Side-chain replacements in a nanobody against a DUF5615 protein

The target was a DUF5615 domain-containing protein from the PVC group, possibly just one domain of it: MKKVLIDECLPRRLIRDLHHYHVSTVPQRGWAGKKDSELLELASAEFDVFVTLDSNLAFQQNVSLLSLGIVVMHVKSSRYESLQPLIPSLVSTIENSVPGTVSDIG

The starting nanobody, numbered sequentially along its chain, was: QVQLQESGGGLVQAGGSLRLSCAASRSISGDYIMNWYRQPPGMQRELVATINDKGETAYADSVKGRFTISRDRARNTVYLQMNSLKPEDTGVYYCNALVFDDPTDPVYEYWGQGTQVTVSS

Predicted structure:
């Protein structure tokens, strides 16, 4: 079972759509507000995939050195309704994610 | 507004079985996920098994083939059947519910008080 971390900017309702995985959110781990480098270090130690809206995080960090795959969702809004059409792509991308890669959906 | 009450924990010999129950104080209709977590001595709480409102299940790798999560909708109760128990299954088992009342984001989370499971060698 892949372990998936969902960034704090994303709605917790995504947990329902990702029920085949062990899903946590950044706030659930007590990691809300941490600096990007610290967050990615913590996530790499425990998770296989990190899902975010923040493409700058991928640019600012050398993701290829991480044991973590990053999925960046491109949407006009972080509201669940804007994410819902991308859920099939999100599930497929999580399933096929490879450590040290960044995948873009949307 | 939902209270969860676990029962069925106890002391059991390795190789034995236990069935945990998690009773909800009221019906949870609509979209939800029910989870069993456990906290081994001196360790962080970990997800063990999950079941959603559609009856779809998933398990931690350490318990696959030995544990079965199920539910009885009429009794508002979720079960964890634990077979072939090992000493590493020892811990406090918690019932957890995520209730998705609003598609825009509010997720209501409820925890039980936990039930101790001790597996002796």

All structures and effects described here were computed, not measured in experiments.

When D31G/Y59H was introduced into the starting nanobody, our first baseline, predicted binding weakened. The replacements removed an acidic side chain from CDR1 and put an imidazole in place of a phenol in CDR2. Neither design could be placed reliably on the target, so contacts could not explain the loss, and the pair was dropped.

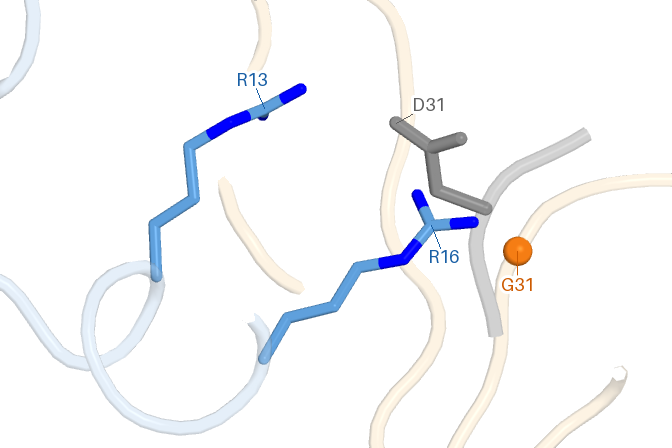
D31G near the target's Arg13 and Arg16, with the old side chain in gray, the new one in orange and target residues in blue. Each close-up shows one of several predicted models, with close polar atoms joined by dashes; the description keeps to bonds found in a majority of the models.

Putting D31Y into the binder lowered its predicted affinity. Again there was no trustworthy pose before or after. This mutant shared the loss of Asp31 with the previous one, hinting that the carboxylate was useful, and the aspartate stayed.

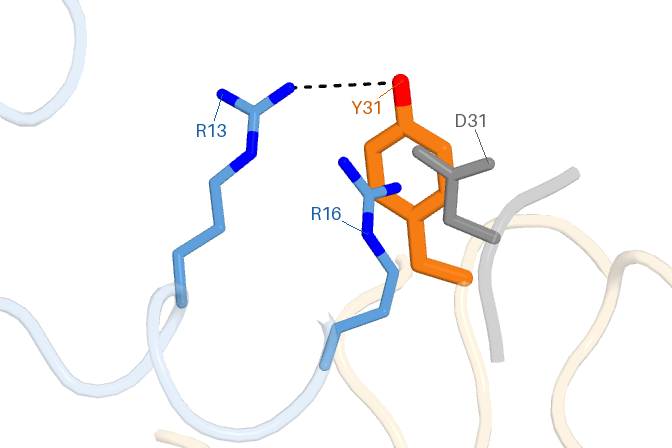
D31Y with the target's Arg13 and Arg16.

The predicted effect of E56Q, in CDR2, was that binding got neither stronger nor weaker. Glutamine keeps the length of glutamate without its charge, so that charge seemed to matter little here. The pose remained uncertain, and the baseline did not change.

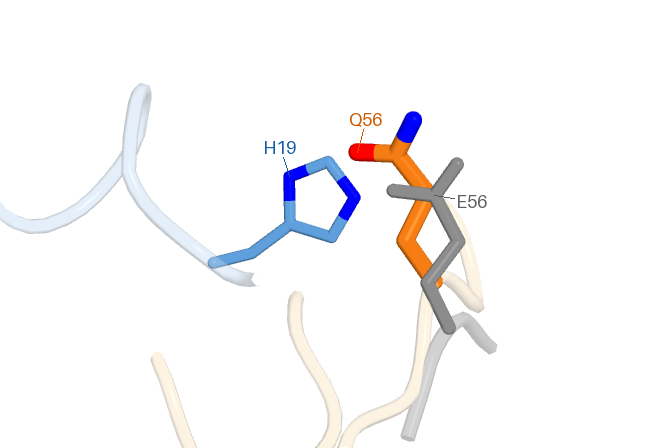
E56Q with the target's His19.

D105H, in CDR3, was predicted to come out ahead of the baseline. The nanobody now settled into a credible pose, although His105 itself made no consistent contact with the target. The contacts therefore left the gain unexplained, but the mutant became the new baseline.

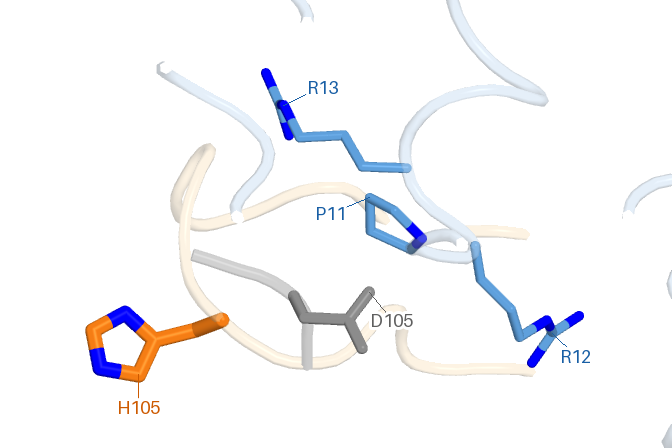
D105H with the target's Pro11, Arg12 and Arg13.

The E56S mutant was expected to bind the target better. Glu56 had rested against His19 in a target loop, whereas Ser56 made a backbone hydrogen bond to His19 and also hydrogen-bonded to His20. The binder's Ile33 gained contact with His19 too. Since removing the charge alone had done little earlier, serine's short reach and hydroxyl group were plausibly what suited this loop. E56S was carried forward.

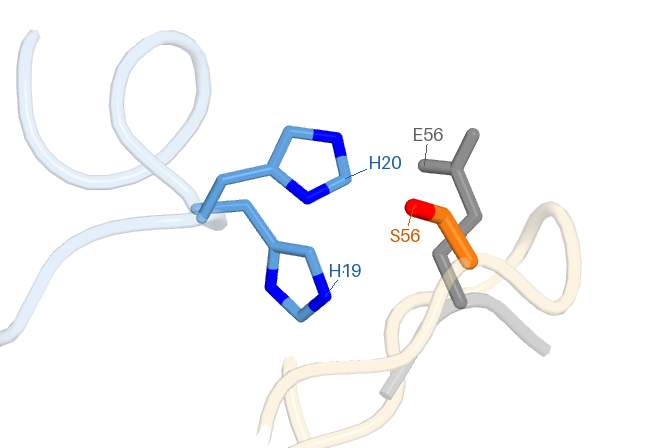
E56S with the target's His19 and His20.

When I33L was introduced into CDR1 of this baseline, predicted binding weakened sharply. Ile33 had lain against the target's Ile15 and His19, and with leucine there was no longer a dependable pose. The two side chains are equally large but branch at different carbons, so this baseline may have relied on that particular fit. Ile33 was retained.

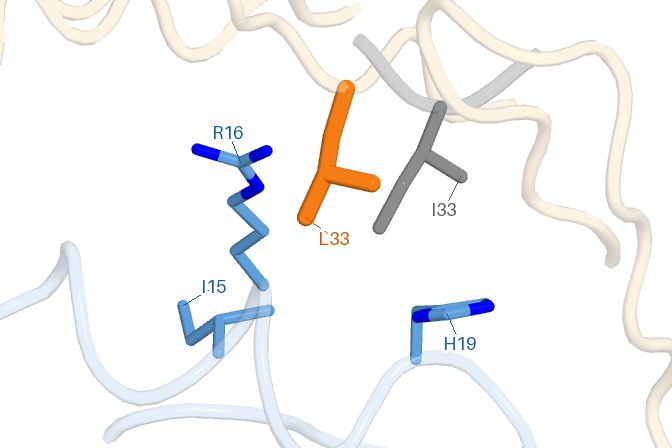
I33L with the target's Ile15, Arg16 and His19.

Putting L98R into CDR3 made computed affinity fall steeply. Leu98 had only grazed the target's Arg12 and Ile15, yet the mutant lost its defined pose. A long, positively charged side chain probably sat poorly between another arginine and a hydrophobic residue. The replacement was discarded.

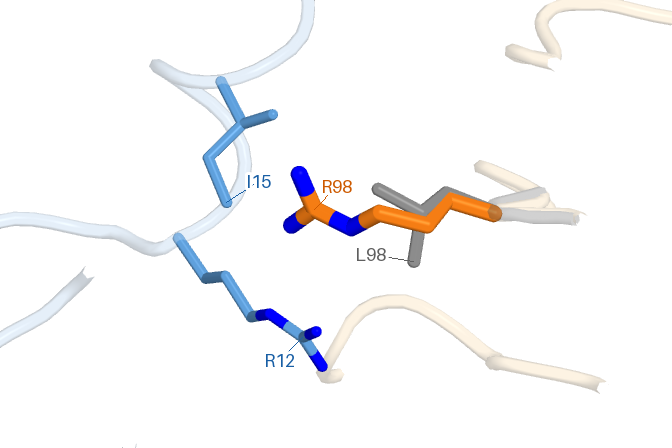
L98R laid onto the earlier pose, with the target's Arg12 and Ile15.

The predicted effect of D31W was much weaker binding. In this baseline, Asp31 formed salt bridges with Arg13 and Arg16 on a target helix and also leaned against Arg16. Tryptophan offered bulk but no negative charge, and the mutant could not be placed reliably. Losing that charge pairing would also account for the earlier results with glycine and tyrosine, and Asp31 again stayed.

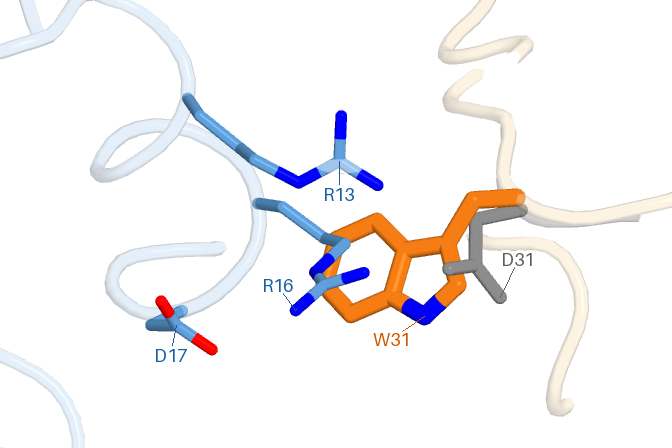
D31W laid onto the earlier pose, with the target's Arg13, Arg16 and Asp17.

V107A, in CDR3, was predicted to finish far behind the baseline. Val107 had nestled against the target's Arg12, and with alanine the pose became uncertain. Arginine has a hydrocarbon stem that can support nonpolar packing, and a lone methyl group was probably too short to use it. Valine was kept.

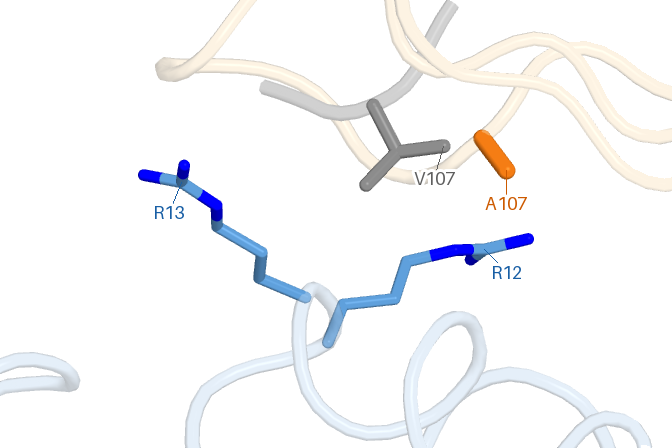
V107A with the target's Arg12 and Arg13.

The T57R mutant, altered in CDR2, was expected to bind much worse. Thr57 had made only glancing contact with the target's His19 and His20, while the arginine version had no convincing pose. So light a contact did not explain the size of the loss, though added bulk or positive charge may have disturbed the neighboring Ser56. The baseline stood.

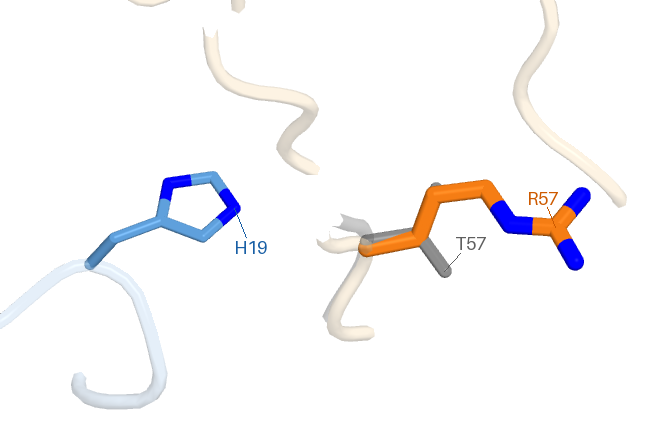
T57R laid onto the earlier pose, with the target's His19.

When I51K/L98I was introduced, modelled binding was greatly weakened. Ile51 in CDR2 had just brushed the target's His19, as Leu98 had brushed Arg12 and Ile15, and no reliable pose survived. Position 51 usually points into a nanobody's core, where lysine would be uncomfortable, but altered branching at 98 could also have mattered. Neither replacement was isolated, and neither was kept.

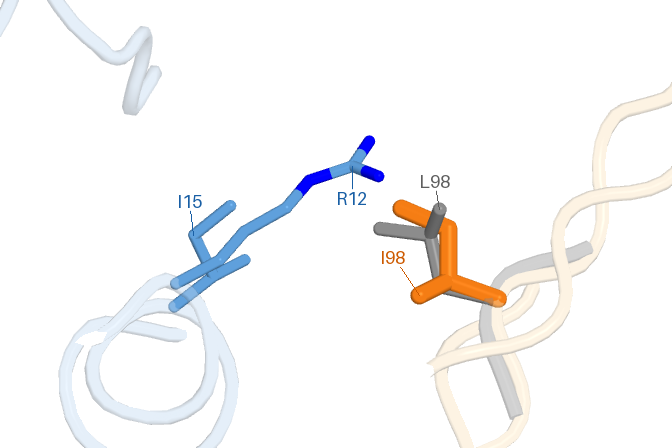
L98I laid onto the earlier pose, with the target's Arg12 and Ile15.

Putting I33Y/P103D into the binder caused a large drop in predicted affinity. Ile33 had contacted the target's Ile15 and His19, while Pro103 in CDR3 had lain against Arg13. The mutant had no settled pose. Tyrosine may have crowded its site, or losing proline may have loosened the loop, but the effects could not be separated. Both were dropped.

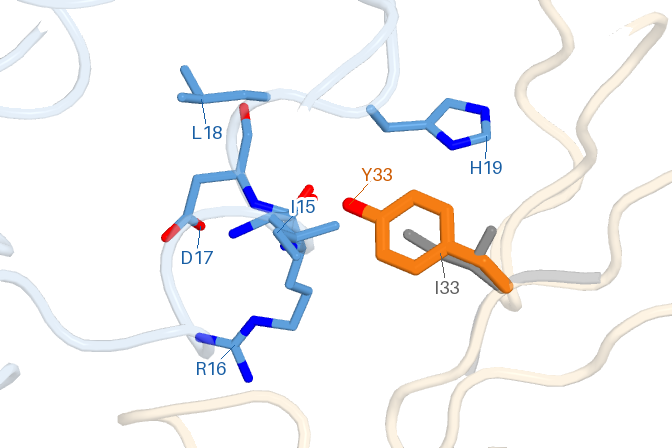
I33Y laid onto the earlier pose, with target residues Ile15 through His19.

The computed effect of H105D/P106E was much stronger binding. Neither His105 nor Pro106 had held a lasting contact with the target. The restored Asp105 now pressed against Arg13 and formed a salt bridge with it, while Glu106 found no steady partner. Elsewhere in CDR3, Phe100 gained contact with the target's Ile15, and Asp102 gained salt bridges to Arg13 and Arg16.

A more acidic loop would suit this arginine-rich helix, and removing proline may have let it settle differently. That could explain why aspartate now served at a position where replacing it had once helped, although neither replacement could be credited alone. The pair entered the baseline.

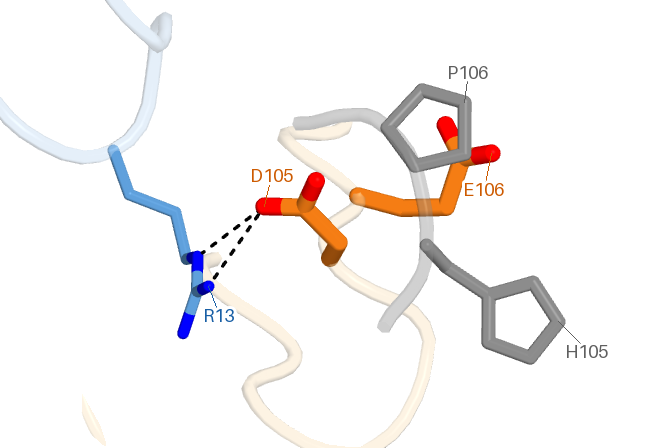
H105D/P106E with the target's Arg13.

F100Y/D105I was predicted to come out far behind this new baseline. Phe100 had sat against the target's Arg13, Ile15 and Arg16, and Asp105 had paired with Arg13. The mutant added a hydroxyl to the ring and removed the carboxylate, and it could no longer be placed with confidence. Either a crowded ring or the missing salt bridge might have been responsible, and both original residues stayed.

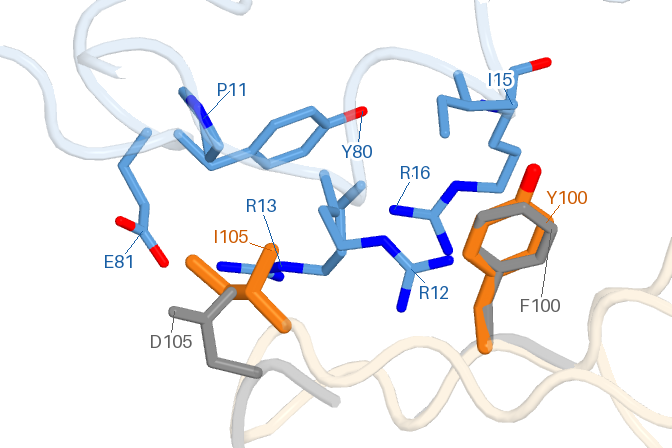
F100Y/D105I laid onto the earlier pose, with target residues including Arg12, Arg13, Ile15 and Arg16.

The I33L mutant, made this time on the current baseline, was expected to bind about as well. Isoleucine and leucine both rested against the target's His19. Ile33 no longer contacted Ile15, which Phe100 now covered, so its exact shape may have mattered less than before. The same replacement could thus be costly in one background and neutral in another. With nothing gained, Ile33 remained.

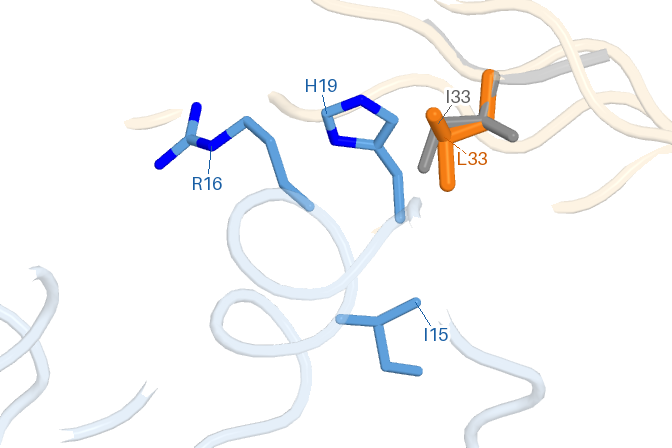
I33L with the target's Ile15, Arg16 and His19.

When A58P was introduced into CDR2, predicted binding weakened greatly. Ala58 had lain against the target's His20, but Pro58 met Met1 and Tyr21 in a shifted pose. The binder's Tyr37 and Gln44 gained hydrogen bonds to the target's Ser24 and Trp31, respectively, and its Arg45 made a backbone hydrogen bond to Arg29.

Meanwhile, the binder's Asp31 lost its packing against Arg16, Ile33 left His19, and Leu47 left Met1. Proline's rigid backbone may have upset the original fit, and the new contacts apparently did not compensate. Alanine was kept.

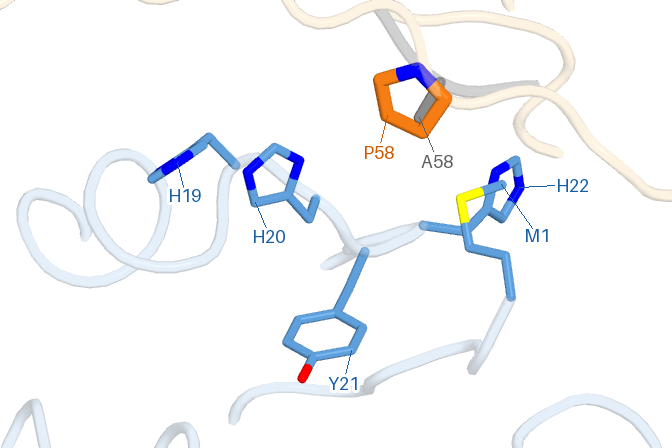
A58P with the old binder laid onto the new pose, showing the target's Met1 and His19 through His22.

Putting S56D into the binder lowered its predicted affinity. Ser56 had hydrogen-bonded to the target's His20, whereas Asp56 lost that bond and only skimmed His19. Together with the glutamate and glutamine results, this suggested that a small neutral hydroxyl fitted here better than a carboxylate or a long amide. Serine stayed.

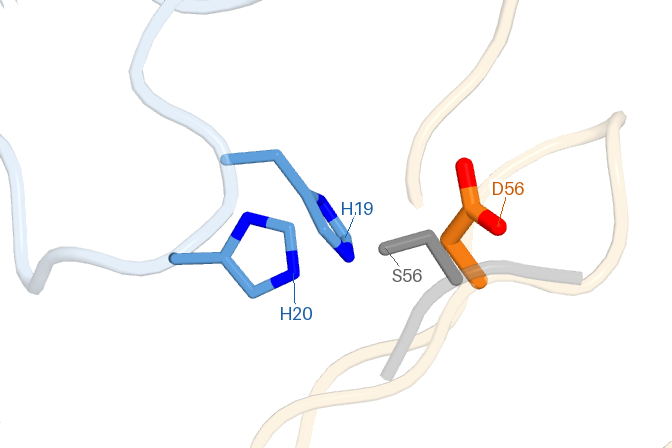
S56D with the target's His19 and His20.

The best design overall therefore carried E56S/P106E, with position 105 back at its original aspartate. It was predicted to bind far better than the start, with moderate confidence in the modelled interface.

Its sequence was: QVQLQESGGGLVQAGGSLRLSCAASRSISGDYIMNWYRQPPGMQRELVATINDKGSTAYADSVKGRFTISRDRARNTVYLQMNSLKPEDTGVYYCNALVFDDPTDEVYEYWGQGTQVTVSS

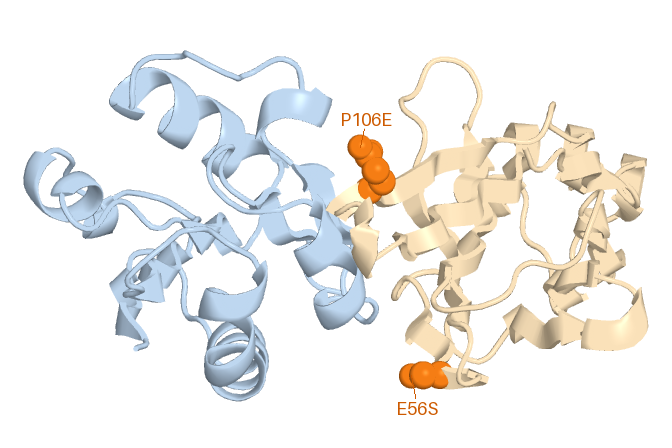
The whole final complex, with the target in pale blue, the binder in pale orange and side chains that differ from the start as orange spheres.

On the target's helix, the predictions favored acidic partners for the arginines. The binder's Asp31 paired with Arg16, Asp102 with Arg13 and Arg16, Asp105 with Arg13, and Glu109 with Arg12. Nonpolar packing accompanied these charges: Phe100 covered Arg13, Ile15 and Arg16, while Val107 lay against Arg12 and Arg13 and made a backbone hydrogen bond to Arg12. Asp102 and Glu109 were never varied, so their roles rested on the modelled contacts alone.

Around the target's histidines, the predictions favored compact, uncharged side chains: serine at binder position 56 to bond with His20, alanine at 58 beside it, and isoleucine at 33 against His19, with leucine tolerated only in the final background. The binder's Thr50 and Asn52 also met His19. From the framework, Leu47 contacted the target's Met1 and His22, and Asp61 hydrogen-bonded to the Met1 backbone.

The predictions argued against aromatic replacements for Asp31, shrinking Val107, aspartate at 56, proline at 58, and arginine at 57 or 98, even where the original residue made little contact. Overall, they favored an acidic CDR3 with well-fitted hydrophobic residues on the arginine-rich helix, and a compact CDR2 against the histidine loop.